The target is the bacterial large ribosomal subunit protein uL23.

Target sequence: MDLDQVIIKPVITEKSTLIRDKQNKYVFIVDKKADKISIYKAIKNMFNVSPLKINVINVGGKLKRVRYKYGFTSSFKKAVITLKKGDKIAIFEGV

Starting nanobody, numbered sequentially along the chain: DVQLQASGGGSVQAGGSLRLSCVASQNLSRNYLMGWYRQVPGSQRERVALIFRDSTYYAGSVEGRFTISRDNAKNSIYLQMNNLKPEDSAVYYCRAARRGSYWGQGTQVTVSS

In silico complex, binder last:
């Protein structure tokens, strides 16, 4: 997998901000096929930090009724990136 | 070092429109998060709209009224602000971030009722 395709977008919410402030953890949406090794390399390449820990969460689609048919909601993969003290990802800086 | 120049602020009546522009001094890769923040005196700077690659974010208070866009050929981002309200009055700052963070000078937006 191309490293430029691993990270899709940062998750910027009140909850993710609290986790960053309290635990130095950063949340991204990543490609569904990305593994921890590719996520680590992508973070290091893109932001010049070396994660201490990467937790991956697979968020599956749910069966829903849309009009007269059933369909699944979109599925996605989250990565929770733990950094050592002193390391930061500038994207999440600011209020 | 990246330098950012913000422009397009001004005074408008409620319901009006403005378009902010922010030009970067050099070509920024798609891996930069860019966006607009605003600040009212006595308050912290708040996020208004962000763009990262093909993804955009909007504050709830501006969603549906503001549109951020990026023109890589011109090293620029824009904020189209429609249906402006007095509570949108603030100094608007553009920002670019990847490994470091860079801020433009503010541009004043004033919306009168």

All structures and binding changes here are computer predictions, not measurements.

Problem: Does R53F, in the binder's CDR2, give the target a stronger partner than the starting baseline?

Solution: No, a much weaker one is predicted. R53 forms a salt bridge with target D4 and hydrogen bonds to the backbone of target D4 and I7. Phenylalanine can do neither, and the candidate finds no reliable placement, suggesting that arginine anchors the loop.

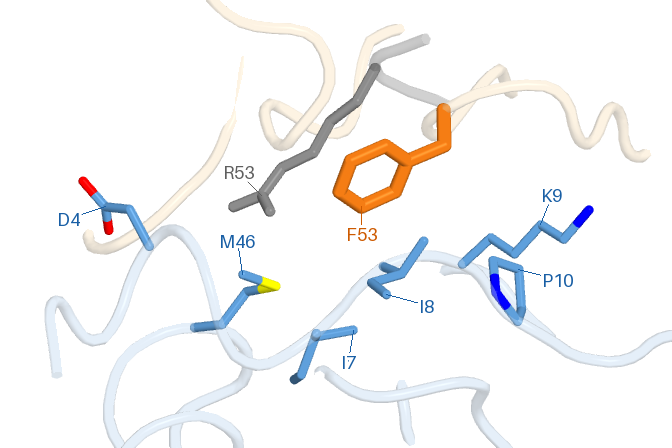
R53F near target D4 and I7, with the old side chain gray, the new one orange and target residues blue. In every panel, a dashed line is a polar contact in that particular model; the text follows the consensus of the predictions, so the two can differ.

Problem: If we make L33I in CDR1, do we lose affinity?

Solution: Yes, predicted affinity falls. L33 rests against target I91, while isoleucine also reaches target F47 and F92. Other contacts form, but binder R95 stops leaning on target E93. Both side chains are equally large and hydrophobic, so shape probably matters.

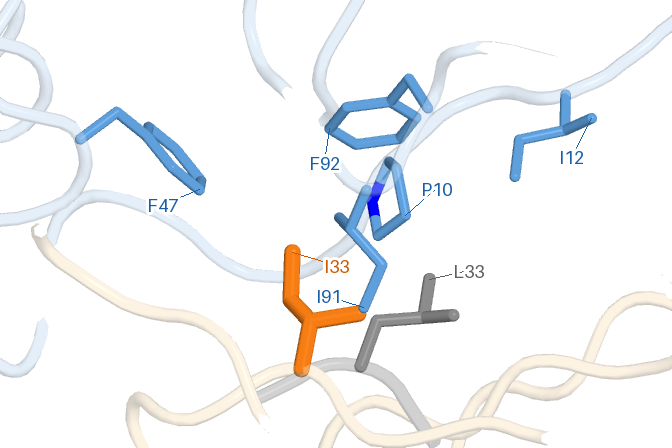
L33I beside target F47, I91 and F92.

Problem: Is S55T, in CDR2, a gain or a loss for binding?

Solution: A predicted gain, and it joins the baseline. Serine and threonine both lie against target K9, so the contacts leave the gain unexplained. The added methyl may fit the lysine's hydrocarbon stem while keeping the side chain small and neutral.

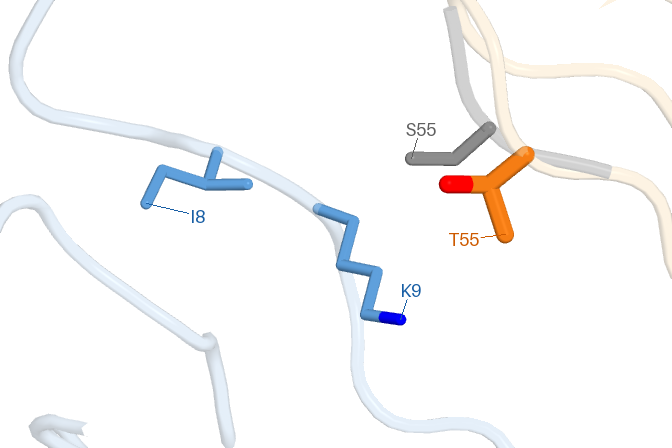
S55T beside target I8 and K9.

Problem: Is L33G, in CDR1, an improvement or a regression over the baseline?

Solution: A regression in predicted binding. Without a side chain, glycine only grazes target I91, which leucine covers. Binder F52 picks up target M46, apparently too little to replace that hydrophobic contact.

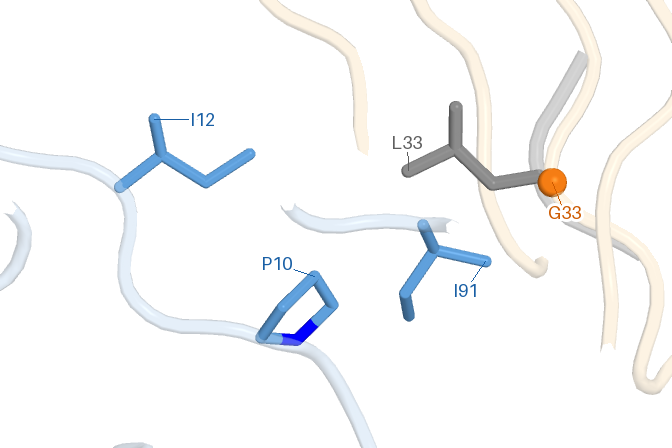
L33G near target P10, I12 and I91.

Problem: Does S101Y, in CDR3, give the target a stronger partner?

Solution: Yes, a stronger one is predicted, and the baseline takes up the swap. Serine has no lasting contact, whereas tyrosine lies across target E93 and G94. Binder Y37 also meets target V95, and binder R95 gains a hydrogen bond to the backbone of target I91. The broad ring seems to settle the target's C-terminal tail.

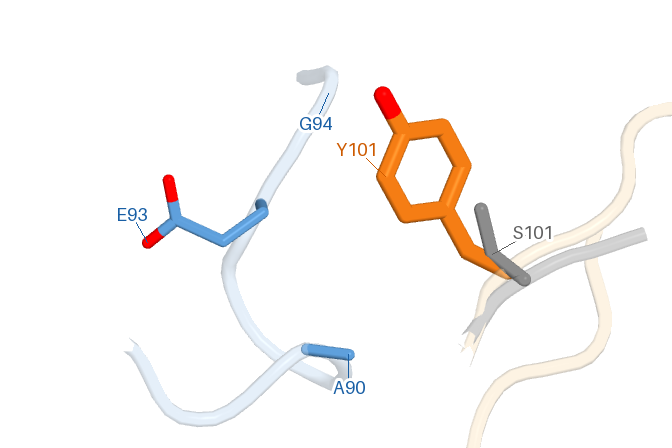
S101Y beside target E93 and G94.

Problem: If we make R30S in CDR1, does affinity drop?

Solution: Yes, it is predicted to drop. R30 holds target D4 through a salt bridge and a backbone hydrogen bond, while serine keeps no stable contact. Binder R53 loses its bridge to that aspartate too, and binder R47 comes near the like-charged target R20. A long, positive side chain appears to suit this acidic spot.

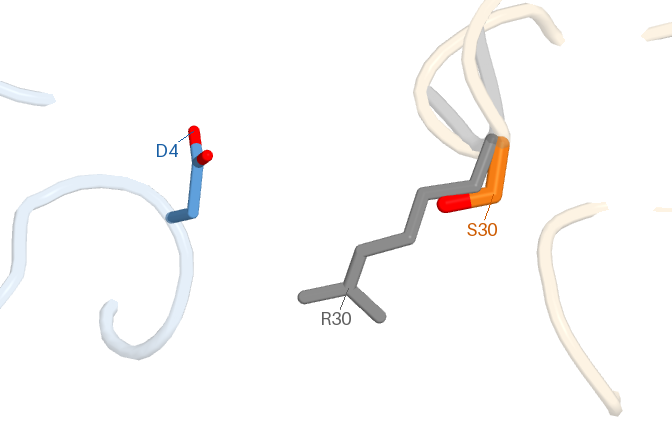
R30S near target D4.

Problem: Is T55Y, in CDR2, a gain or a loss for binding?

Solution: A large predicted loss. Tyrosine keeps threonine's contact with target K9 and adds target P10. However, binder R30 and Y57 lose their hydrogen bonds to the backbone of target D4 and P10, respectively, and binder R53 loses its salt bridge. The bulky ring may push its neighbors out of position.

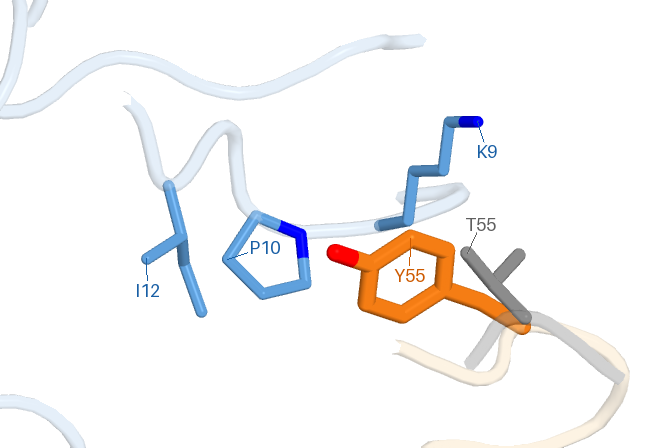
T55Y beside target K9, P10 and I12.

Problem: Is T55K, at the same CDR2 position, an improvement or a regression?

Solution: A severe regression, as modelled. Lysine touches target K9 just as threonine does, and binder R30 loses its backbone hydrogen bond to target D4. That hardly explains so large a drop, but a long, positive side chain is plausibly a poor neighbor for another lysine.

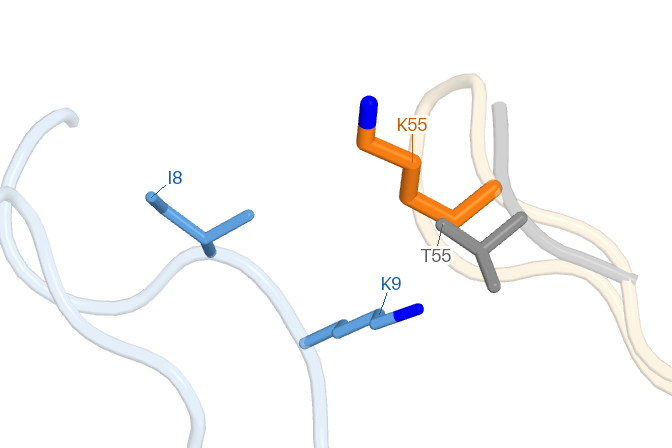
T55K beside target I8 and K9.

Problem: Does N31S, in CDR1, make a stronger partner than the baseline?

Solution: No, a far weaker one is expected. N31 hydrogen bonds to target D4 and sits against target M46, both of which serine merely brushes. The binder shifts, with its L33 gaining contacts and its R30 letting go of target D4. Serine is probably too short to fill this spot.

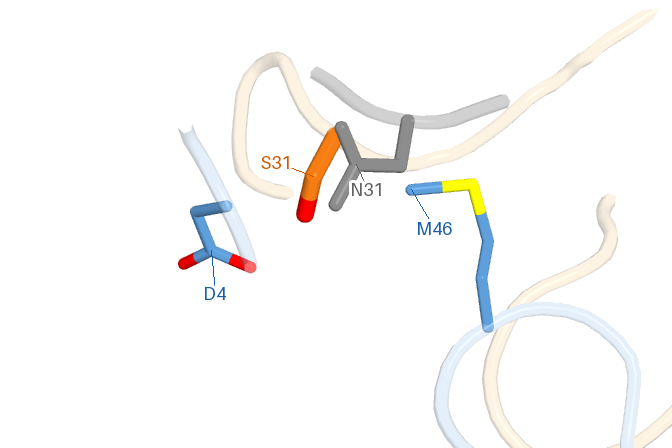
N31S near target D4 and M46.

Problem: If we make R99L in CDR3, do we lose affinity?

Solution: No, predicted affinity rises, and L99 enters the baseline. Arginine hydrogen bonds to the backbone of target N45 and leans on target F47 and N48. Leucine gives up the bond but keeps both other contacts. A compact hydrophobic group may suit the phenylalanine better than a flexible, charged one.

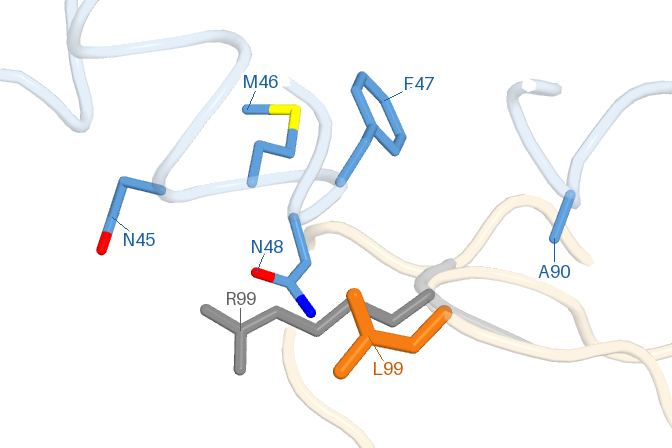
R99L beside target N45, F47 and N48.

Problem: Is R95Q, in CDR3, a gain or a loss for binding?

Solution: A heavy predicted loss. R95 hydrogen bonds to the backbone of target A90, I91 and E93 and contacts target V95. Glutamine only skims target E93 and G94, while binder A97 and W103 lose their hold on target I91 and V95, respectively. Arginine's reach and multiple hydrogen bond donors seem to organize this region.

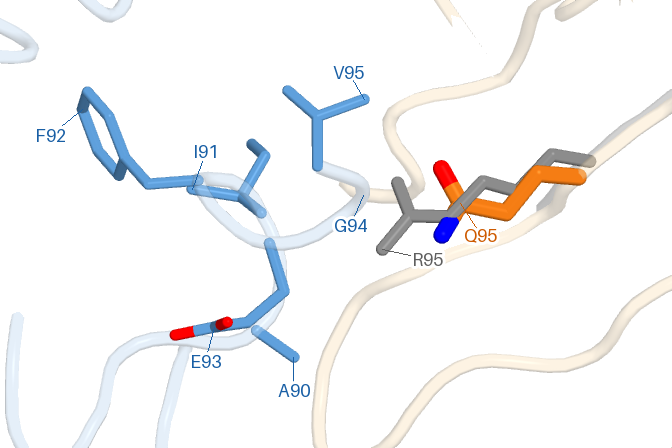
R95Q near target A90, I91, E93 and V95.

Problem: Is R53V, in CDR2, an improvement or a regression?

Solution: A major predicted regression. Valine trades arginine's polar bonds to target D4 and I7 for a contact with target K9, and the binder docks differently. As with phenylalanine, a nonpolar group apparently cannot replace this anchor.

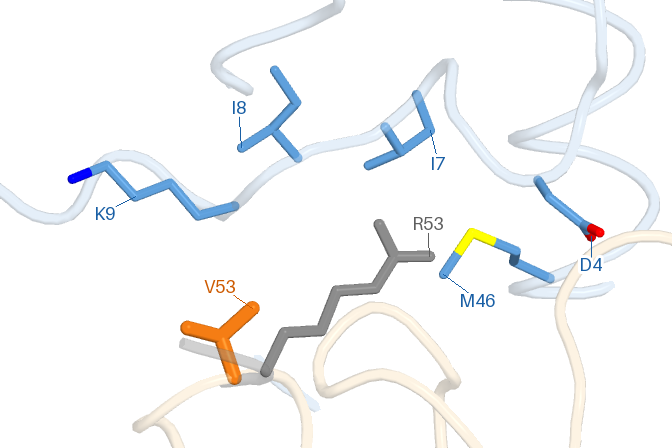
R53V near target D4, I7 and K9.

Problem: Does N31D, in CDR1, give the target a stronger partner?

Solution: No, a roughly equivalent one is predicted, and the baseline keeps N31. Aspartate stays against target M46 but drops the hydrogen bond to target D4, and binder R30 and R53 lose their salt bridges there. New contacts, from binder F52 to target M46 and binder R98 to the backbone of target N45, may compensate. Taken with the serine result, this suggests that size matters more here than the hydrogen bond.

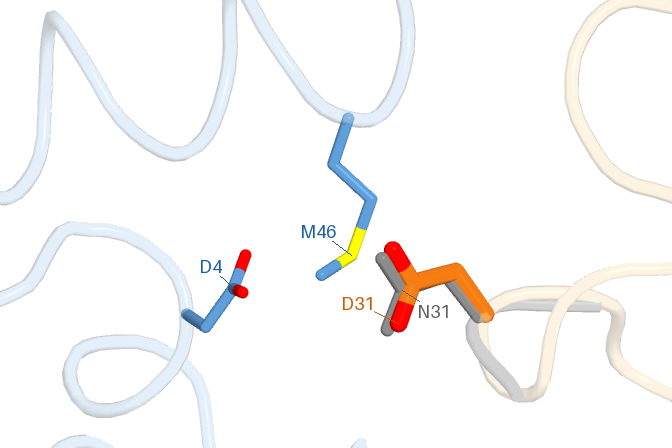
N31D near target D4 and M46.

Problem: If we make Y101S in CDR3, does affinity suffer?

Solution: Yes, computed affinity falls. Tyrosine covers target E93 and G94, whereas the restored serine scarcely reaches target A90 and E93. Binder Y37 and R95 both leave target V95, and binder R95 loses its bond to the backbone of target I91. The ring's benefit evidently persists alongside L99.

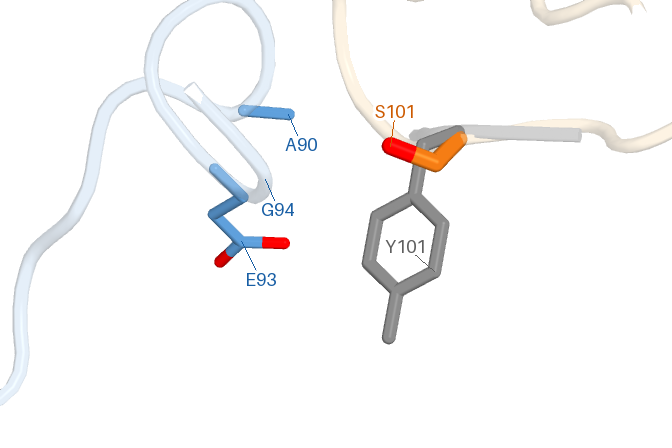
Y101S near target A90, E93 and G94.

Problem: Is L33F, in CDR1, a gain or a loss for binding?

Solution: A large loss in the prediction. Phenylalanine extends leucine's contact with target I91 to target P10, M46, F47 and F92, but the binder shifts. Despite new contacts elsewhere, binder N31 leaves target M46 and binder R30 loses its hydrogen bond to target D4. The ring probably needs more room than the original arrangement allows.

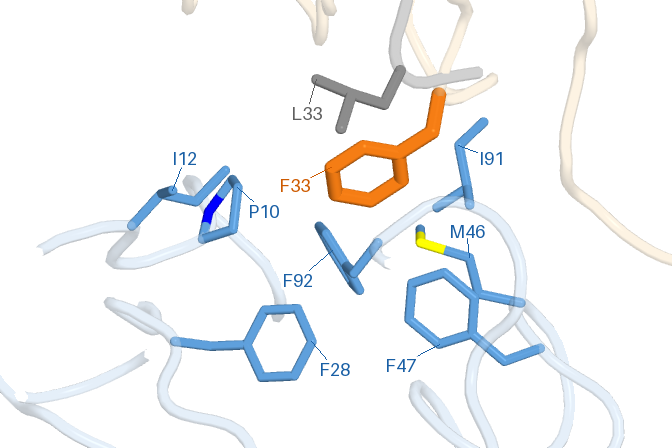
L33F among target P10, M46, F47, I91 and F92.

Problem: Is A97F, in CDR3, an improvement or a regression?

Solution: A steep regression in predicted binding. Alanine's methyl tucks against target I91, but with phenylalanine no dependable arrangement of the complex emerges. The likely cause is a space too tight for a ring.

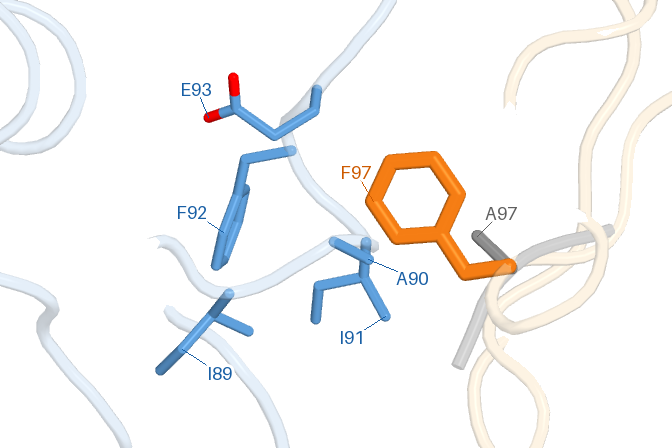
A97F, laid onto the baseline's pose, near target A90, I91 and F92.

Problem: Does Y101K, in CDR3, make a stronger partner than the baseline?

Solution: No, a much weaker one is predicted. In place of tyrosine's contacts with target E93 and G94, lysine forms a salt bridge with the first and a backbone hydrogen bond with the second. Yet binder R95 loses its bond to target I91 and its contact with target V95, as it does with serine. Supporting that arginine may count for more than pairing charges.

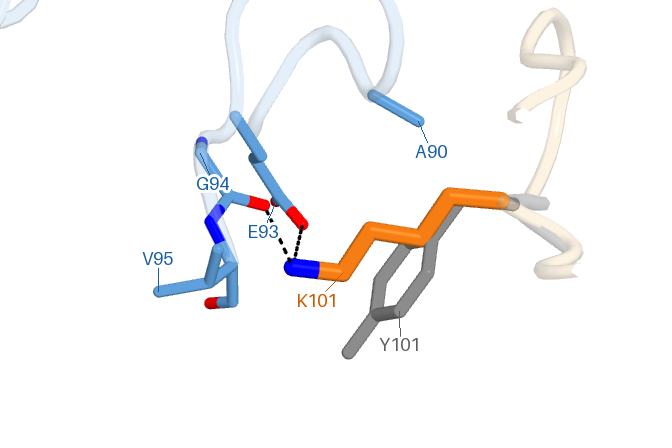
Y101K beside target E93, G94 and V95.

Problem: If we make L33V in CDR1, do we lose affinity?

Solution: Yes, predicted affinity falls sharply. Valine touches target I91 just as leucine does, so the contacts do not account for the drop. With smaller, larger and differently branched residues all faring worse, leucine's particular shape seems to be the fit.

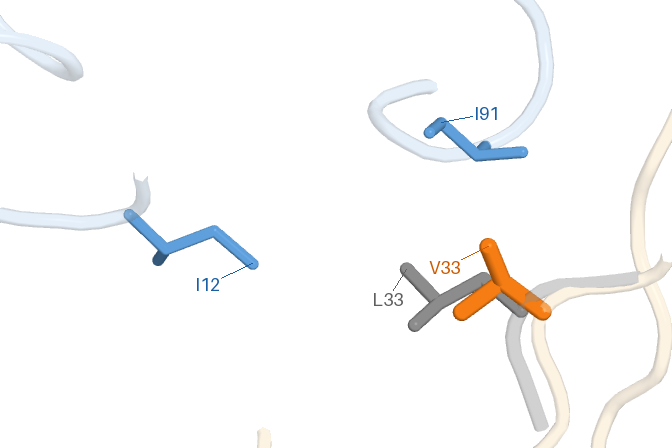
L33V near target I12 and I91.

Problem: Is R30N, in CDR1, a gain or a loss for binding?

Solution: A predicted loss. Asparagine keeps neither of arginine's bonds to target D4, and binder N31 and R53 lose their hydrogen bond and salt bridge to that aspartate. As with serine, polarity without length and charge seems insufficient.

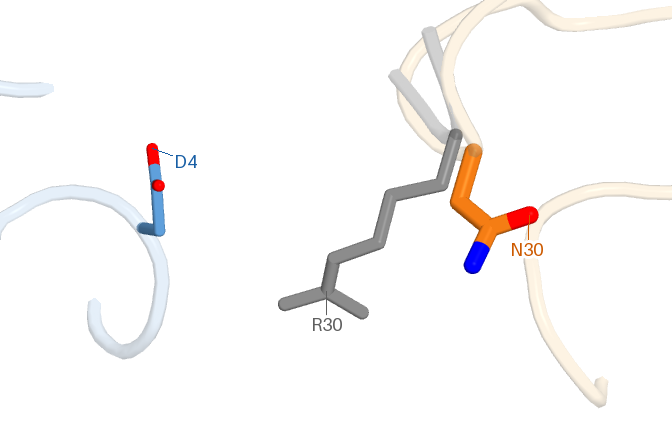
R30N near target D4.

The best design overall carries S55T, R99L and S101Y. It is predicted to bind far better than the starting nanobody, with a confidently modelled interface.

Final sequence: DVQLQASGGGSVQAGGSLRLSCVASQNLSRNYLMGWYRQVPGSQRERVALIFRDTTYYAGSVEGRFTISRDNAKNSIYLQMNNLKPEDSAVYYCRAARLGYYWGQGTQVTVSS

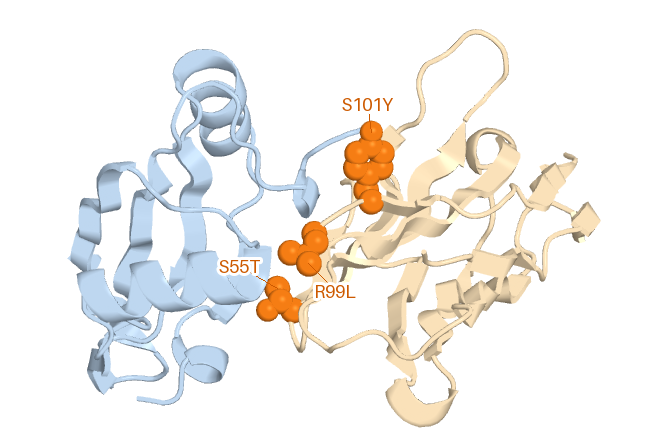
The whole final complex, with the target pale blue, the binder pale orange and the side chains that differ from the start as orange spheres.

For this target, the predictions favor arginines at binder positions 30 and 53 to engage target D4, and another at 95 to hydrogen bond to the backbone of target A90, I91 and E93. Against target I91, they favor leucine at binder position 33 and a small alanine at 97. Binder position 31 suits a side chain the size of asparagine or aspartate beside target M46, and 55 suits a compact, neutral threonine beside target K9. Leucine at binder position 99 is preferred against target F47, and tyrosine at 101 over target E93 and G94.

The predictions argue against replacing the three anchoring arginines, putting rings at binder positions 33, 55 or 97, placing lysine at 55 or 101, and shrinking 31, 33 or 101. An extra contact or salt bridge tends not to pay when it disturbs the bonds around it.